The binder covered a mixed helix-and-strand surface on a heavy-metal cation transporting ATPase from Bacillaceae, possibly a single domain of that protein. A helix bearing glutamates and a methionine lay beside a strand with both charged and hydrophobic side chains, which led into an acidic loop.

Target sequence: MKEMTIFIKEATSEQPVQTLETILMKMDGIERALVDIEDGEVKITYNENQLSQEQIFLRIKQSGMHPSDGGQ

Starting nanobody (VHH), numbered sequentially along the chain: QVQLQESGGGLVQAGGSLRLSCAASGSVSGIILMGWYRQAPGKQRELVAAITRFGATNYANSVKGRFTISRDNAANTVYLQMNSLKPEDTAVYYCNVDLKRRGRPTEEYWGQGTQVTVSS

Predicted structure:
Amino acid sequence: MKEMTIFIKEATSEQPVQTLETILMKMDGIERALVDIEDGEVKITYNENQLSQEQIFLRIKQSGMHPSDGGQ
Amino acid sequence: QVQLQESGGGLVQAGGSLRLSCAASGSVSGIILMGWYRQAPGKQRELVAAITRFGATNYANSVKGRFTISRDNAANTVYLQMNSLKPEDTAVYYCNVDLKRRGRPTEEYWGQGTQVTVSS
């Protein structure tokens, strides 16, 4: 299991957070997703043998959201 | 400063049902994820089910269609309805919550565990 932290600018209001939670919680290989609605920080725990960080980014982008890793 | 009170475990025959409850108390504002994990003797702790504050759910494949997680946000309580129980479901079941307070790291809390034993 690995953890990644991303920021999603849309994840600061209720409806986008509900959409994001649904997307992430249904992905095979994601164990948990923690969305901080105050700043759009998302912490994702995932199985790196099933799912890559890039695949997670792609799925979020496909939903119309704008993820960033904060350049860290 | 969060206390978790689990209940509903016990002994049941295969094919039976149990309903687990976990009530969170104390400084409970900011709970964002609640869930159930289990650990059988000689095995690693595994996720059973989780539910977000807005109702999105995740289930282990071994329990899909048999178990249902739900939560009562006003009571800060999470439930696990376990139907069609099998001997393989025998484990200690742990409640888990994550909360986020403004300006602080995410905090994780675990219950003490409740035994579920399914006899053939």
């Amino acid at each position: 299991m690995k953890e990644m932290t991303i920021f999603i600018k849309e994840a600061t209001s209720e409806q986008p957070v509900q959409t994001l939670e649904t997307i992430l919680m249904k992905m095979d290989g994601i164990e948990r997703a923690l969305v901080d609605i105050e700043d759009g920080e998302v912490k994702i725990t995932y199985n790196e043998n099933q799912l890559s960080q890039e695949q997670i980014f792609l799925r979020i982008k496909q939903s119309g959201m704008h993820p960033s890793d904060g350049g860290q | 400063q969060v206390q978790l009170q689990e209940s509903g475990g016990g002994l049941v025959q295969a094919g039976g049902s149990l309903r687990l409850s976990c009530a969170a108390s104390g400084s409970v504002s900011g709970i964002i994820l609640m869930g159930w994990y289990r650990q059988a003797p000689g095995k690693q702790r595994e996720l059973v089910a989780a539910i977000t504050r807005f109702g999105a759910t995740n289930y282990a494949n071994s329990v899909k269609g048999r178990f249902t997680i739900s939560r009562d946000n006003a009571a800060n309580t999470v439930y696990l309805q376990m139907n069609s129980l099998k001997p393989e479901d025998t484990a200690v079941y742990y409640c888990n919550v994550d909360l986020k307070r403004r300006g602080r790291p995410t905090e994780e809390y675990w219950g003490q565990g409740t035994q579920v034993t399914v006899s053939s």

All structures and binding outcomes described here were predicted by computer, not measured.

Initially, the binder's CDR2 lay against the target helix around E21 and M25, CDR1 rested on target R32 and L34, and CDR3 ran along the strand from R32 to E38. At each step a script mutated the best design so far, termed the template, and the variant was compared with it. All mutations were in the binder.

## Step 1: A50 and T57

The predicted change in binding for A50->W/T57->R was a large decrease. Both CDR2 residues had only grazed target M25, and the variant could not be placed on the target with confidence. Two much larger side chains may have crowded the interface, although neither was tested alone. The starting design remained the template.

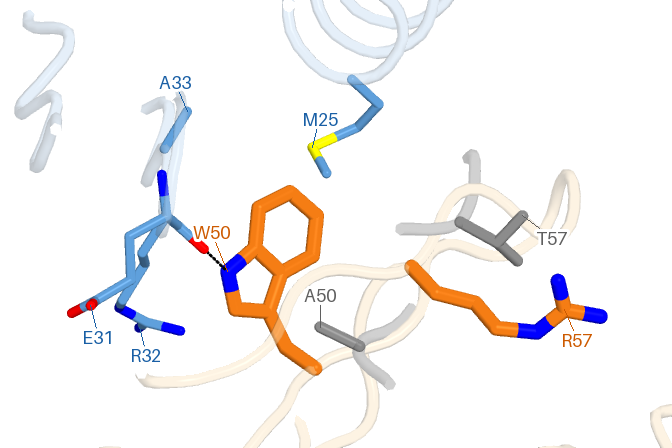
A50->W/T57->R near target M25, E31, R32 and A33, with old side chains in gray, new ones in orange and target residues in blue. Only one of the repeated predictions is pictured each time, with dashes for its possible hydrogen bonds; the text goes by what most predictions agree on, which may be fewer bonds.

## Step 2: D98

The D98->Y mutation greatly boosted predicted affinity. In CDR3, D98 had formed a salt bridge with target R32 and touched L34, whereas tyrosine hydrogen-bonded to R32 and packed against both. Binder Y37, in the framework, gained a hydrogen bond to R32, while binder E108 lost its salt bridge there. An aromatic ring, able to cover both arginine and leucine, apparently suited this patch better than charge pairing. The variant became the template.

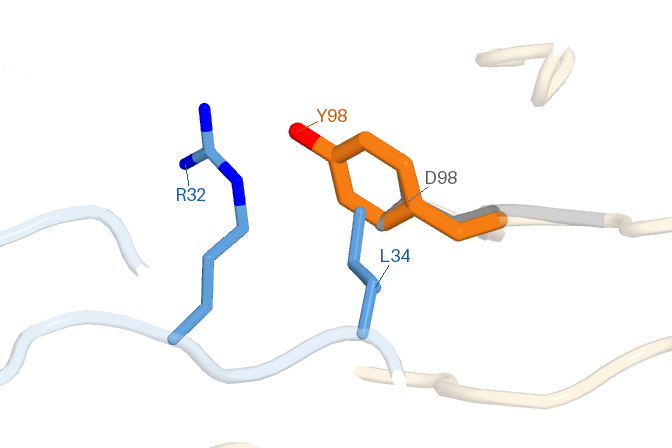
D98->Y beside target R32 and L34.

## Step 3: F54 and K100

In the F54->G/K100->L variant, the modelled association was much weaker than in the template. The CDR2 phenylalanine had lain across target E14, V17, Q18 and E21, a surface that glycine hardly reached. In CDR3, leucine still touched target D36 but could not reproduce the lysine's salt bridge. Either loss could have been responsible, and new packing of binder T106 on target L34 did not compensate.

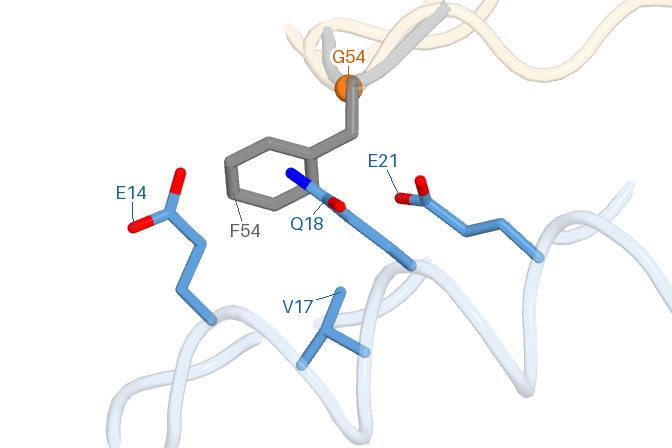
F54->G with target E14, V17, Q18 and E21.

## Step 4: Y98 and T106

With Y98->R/T106->N, expected affinity was severely compromised. No reliable binding geometry emerged. T106 in CDR3 had been marginal to target L34 and K43, whereas Y98 had engaged R32 and L34 directly. Positive charge placed opposite target R32 was the likelier cause, though the pair did not establish this.

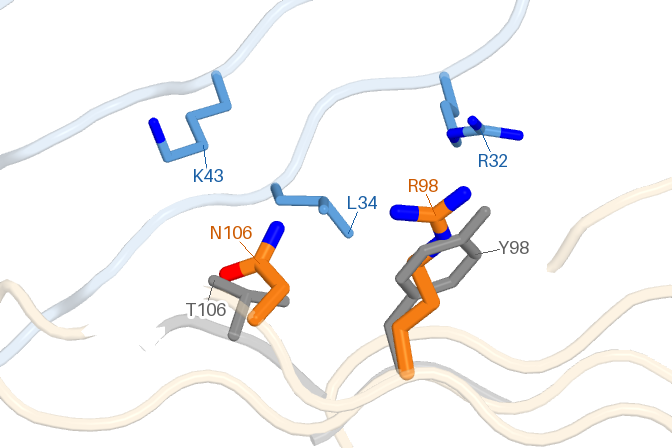
Y98->R/T106->N near target R32, L34 and K43.

## Step 5: F54 and Y98

The effect of F54->Y/Y98->D on predicted binding was strongly detrimental. Y54 covered the same helix residues as phenylalanine. Aspartate restored the original salt bridges from binder positions 98 and 108 to target R32, at the expense of the ring packing and binder Y37's hydrogen bond. Reversing step 2 plausibly explained the decline, leaving the effect of Y54 uncertain.

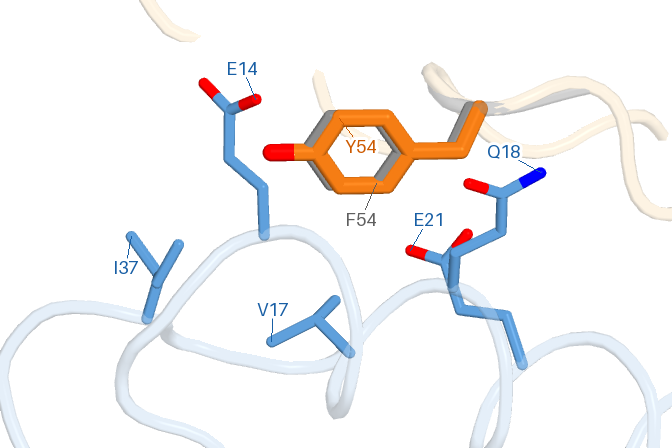
F54->Y with target E14, V17, Q18, E21 and I37.

## Step 6: R53 and N58

The outcome of R53->F/N58->V for computed engagement of the target was a large loss. In CDR2, R53 had hydrogen-bonded to the backbone of target V35 and touched I37, while N58 had bonded to the backbone of I30 and E31 and packed on M25. Neither hydrophobic replacement could supply such side-chain hydrogen bonds, which may be why the variant had no dependable pose.

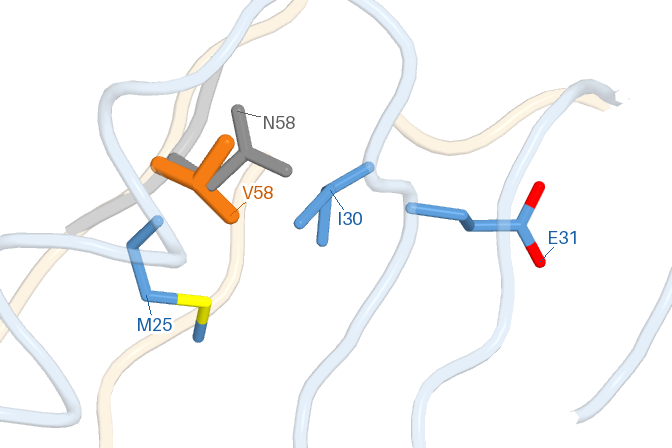
N58->V beside target M25, I30 and E31.

## Step 7: N58

For N58->M, the predicted change in binding was a decrease. Methionine packed against target M25, I30 and E31 but gave up the backbone hydrogen bonds, and binder A56 lost contact with M25. This single mutation suggested that the exposed target backbone was better served by a polar amide than by hydrophobic contact alone. The step 2 design remained the template.

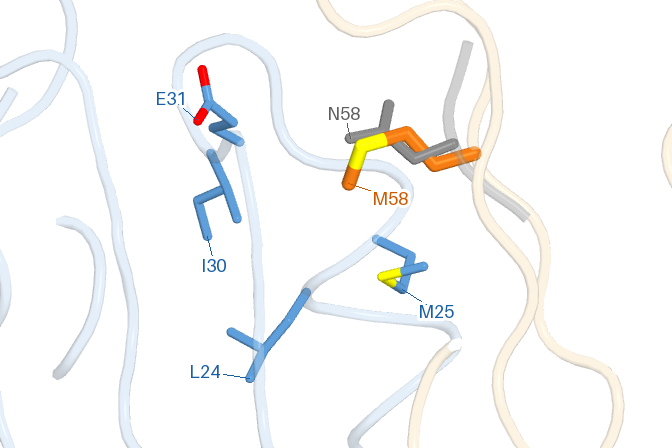
N58->M among target L24, M25, I30 and E31.

## Step 8: L33 and T52

The L33->R/T52->Y mutations raised predicted affinity. In CDR1, arginine retained the leucine's packing on target R32 and L34 and added a hydrogen bond to the E31 backbone. In CDR2, tyrosine still packed on target E21 and M25, but exchanged threonine's hydrogen bond to E21 for one to the A33 backbone, thereby linking helix and strand.

These gains seemingly outweighed the lost contacts of binder Y37, F54 and A56 with target R32, E21 and M25, respectively. Credit could not be divided between the mutations, and both entered the template.

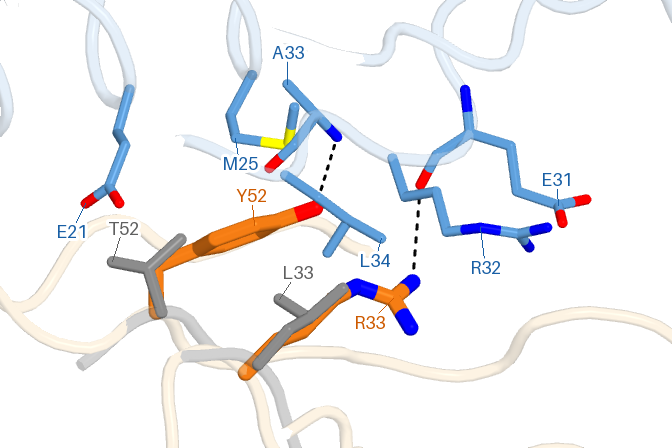
L33->R/T52->Y with target E21, M25, E31, R32, A33 and L34.

## Step 9: Y52 and A56

In the Y52->I/A56->R variant, binding was predicted to be far weaker than in the template. The complex could not be modelled confidently. Isoleucine lacked the reach and the hydroxyl to bond with target A33, and arginine may have been too large for the place alanine occupied against target E21, despite its complementary charge.

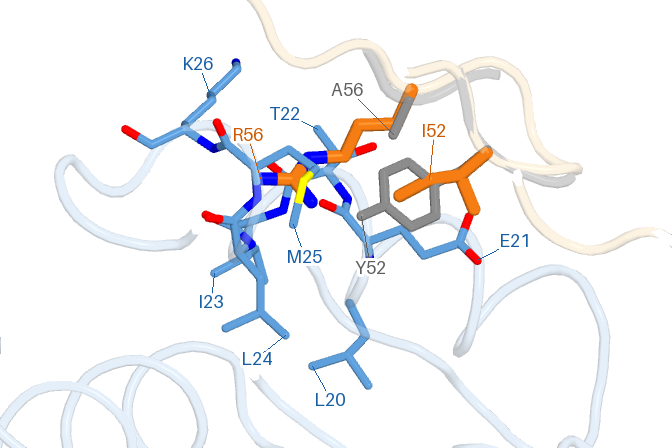
Y52->I/A56->R overlaid on the template's pose, with target residues L20 to K26.

## Step 10: Y98

With Y98->R alone, expected affinity was heavily compromised. As in step 4, no trustworthy pose was found, so this mutation was sufficient without any change at T106. Removing the ring from target R32 and L34 while setting one arginine against another offered a reasonable explanation.

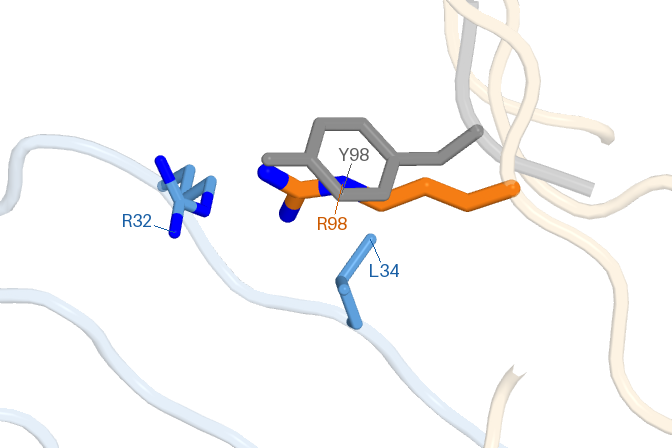
Y98->R beside target R32 and L34.

## Step 11: R33 and F54

The effect of R33->Y/F54->R on predicted binding was favorable. Y33 kept the packing on target R32 and L34 without the hydrogen bond to E31. R54 still lay against target V17 and Q18, but added salt bridges to E14 and E21 and a hydrogen bond from its backbone to Q18. Arginine's long stem and charged tip appeared well matched to this acidic helix, although its contribution was not isolated.

Elsewhere, binder R53 and K100 gained salt bridges to target E14 and E38, respectively. Binder Y37 switched its hydrogen bond from target E31 to R32, Y98 lost its bond to R32, and I32 left target L34. Both mutations were carried into the template.

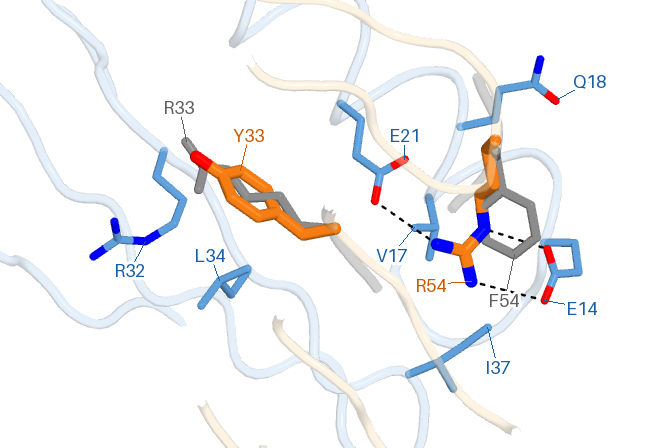
R33->Y/F54->R with target E14, V17, Q18, E21, R32, L34 and I37.

## Step 12: Y33 and R53

The outcome of Y33->H/R53->Q for modelled engagement was a loss. Histidine preserved the packing on target R32 and L34, whereas glutamine forfeited the salt bridge to E14 and found no stable partner. The contacts thus pointed to the missing charge, without excluding a cost from the smaller ring.

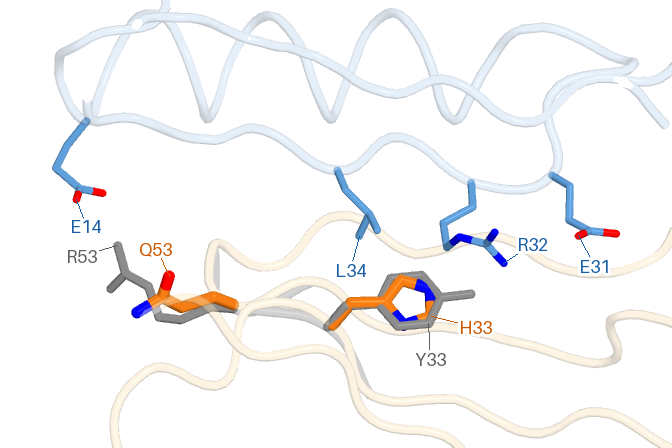
Y33->H/R53->Q with target E14, E31, R32 and L34.

## Step 13: Y52 and R102

The predicted change in binding for Y52->M/R102->Y was a steep decrease. Methionine maintained contact with target E21 and M25 but could not bond to the A33 backbone. In CDR3, Y102 packed on target E38, which arginine had only brushed. Added contacts from binder Y37, A56 and Y98 did not make up the deficit, which may have reflected the missing hydroxyl at position 52 or the removal of positive charge near an acidic loop.

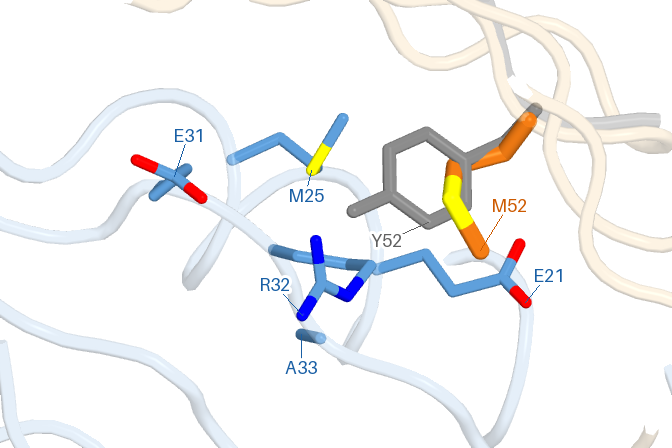
Y52->M with target E21, M25, E31, R32 and A33.

## Step 14: Y52

The Y52->W mutation sharply reduced predicted affinity. Tryptophan packed more widely, against target E21, L24, M25, I30, R32 and A33, yet lacked the hydrogen bond to A33. Although binder I32 and R53 gained contacts, the R54 salt bridge to target E21, the K100 salt bridge to E38 and the packing of N58 on M25 all disappeared. The larger ring probably shifted the binder, so that broader packing came at the cost of specific polar interactions.

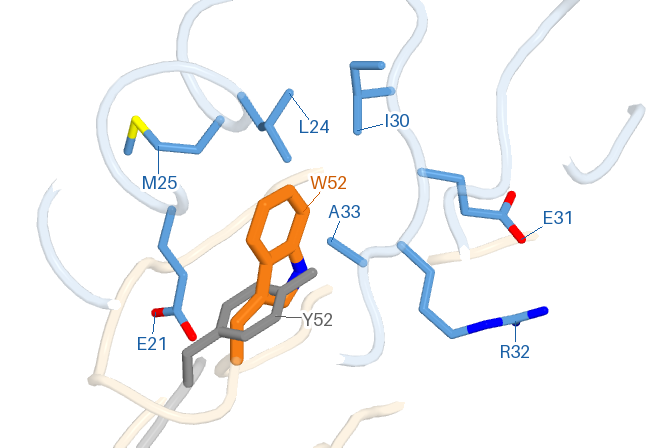
Y52->W among target E21, L24, M25, I30, E31, R32 and A33.

## Step 15: K100 and R102

In the K100->N/R102->N variant, the computed association was much weaker than in the template. K100 had formed salt bridges with target D36 and E38, whereas the shorter, neutral asparagine scarcely reached V35 and D36. N102 packed on target E38, and binder Y37 lost its hydrogen bond to R32. The acidic patch seemed to need positive charge, most plausibly from K100, given the marginal contact of R102.

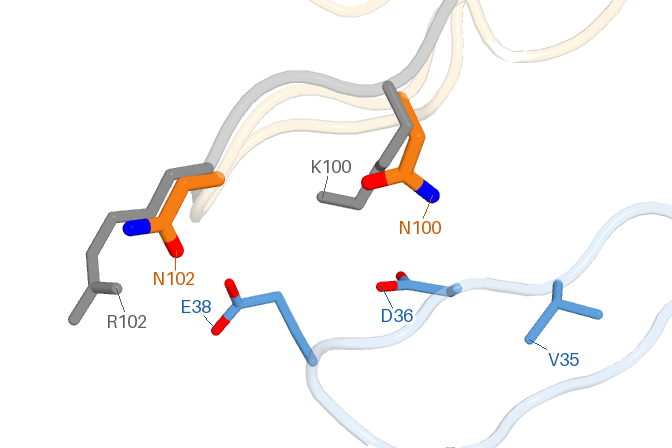
K100->N/R102->N near target V35, D36 and E38.

## Step 16: Y33 and A56

With Y33->D/A56->W, expected affinity was markedly compromised. The variant's position on the target was left unresolved. Aspartate removed the ring covering target R32 and L34 and brought negative charge near E31, while tryptophan added bulk against E21. Either could have disrupted the fit.

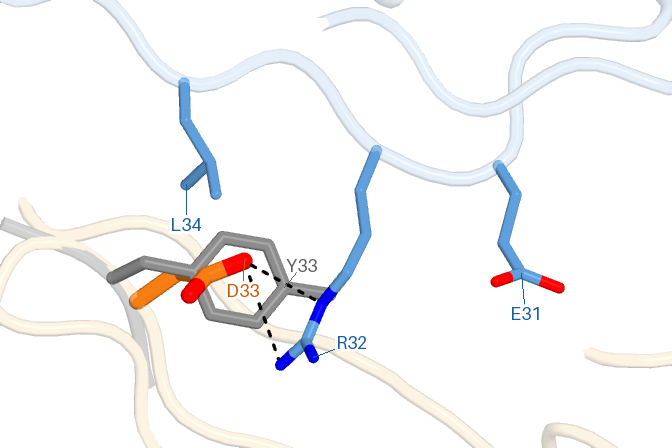
Y33->D near target E31, R32 and L34.

## Step 17: R54

The effect of R54->V on predicted binding was highly detrimental. Valine touched only target Q18, losing the salt bridges to E14 and E21, the packing on V17 and the backbone hydrogen bond. Together with the glycine variant of step 3, this suggested that position 54 needed enough reach to span the helix face.

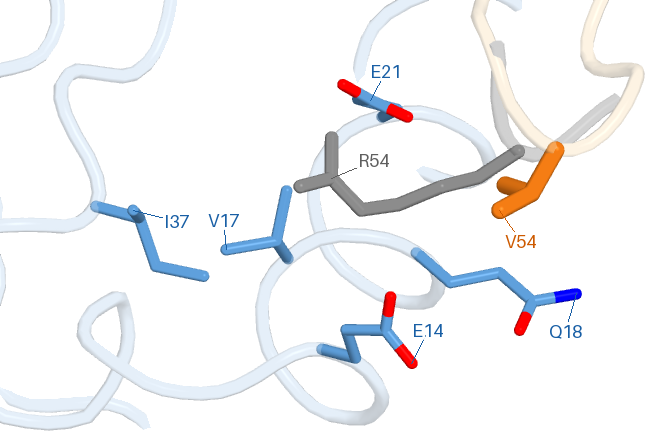
R54->V with target E14, V17, Q18, E21 and I37.

## The resulting design

The best design overall was that of step 11, which differed from the start by L33->Y/T52->Y/F54->R/D98->Y. It was predicted to bind far better than the starting nanobody, with a confidently modelled interface.

Final sequence: QVQLQESGGGLVQAGGSLRLSCAASGSVSGIIYMGWYRQAPGKQRELVAAIYRRGATNYANSVKGRFTISRDNAANTVYLQMNSLKPEDTAVYYCNVYLKRRGRPTEEYWGQGTQVTVSS

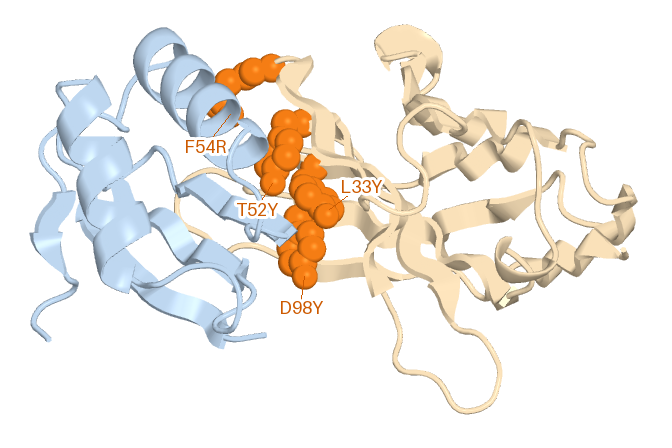
The whole final complex, with the target in pale blue, the binder in pale orange and side chains that differ from the start as orange spheres.

The predictions favored aromatic cover over target R32 and L34, supplied by binder Y98 and Y33 and supported by a hydrogen bond from framework Y37. On either side they favored long, positively charged side chains: binder R54 against target E14 and E21, R53 against E14, and K100 against D36 and E38. Around target M25, they favored residues that both packed and hydrogen-bonded to the backbone, with binder Y52 reaching A33 and N58 reaching I30 and E31. Support was most direct at binder positions 52, 54, 58 and 98, which were each mutated alone.

The predictions disfavored aspartate or arginine at binder position 98, a short side chain at 54, and replacements at 52 or 58 that traded a hydrogen bond for more packing. Paired mutations also argued, less conclusively, against removing the charge at 53 or 100 and against adding bulk at 50, 56 or 57.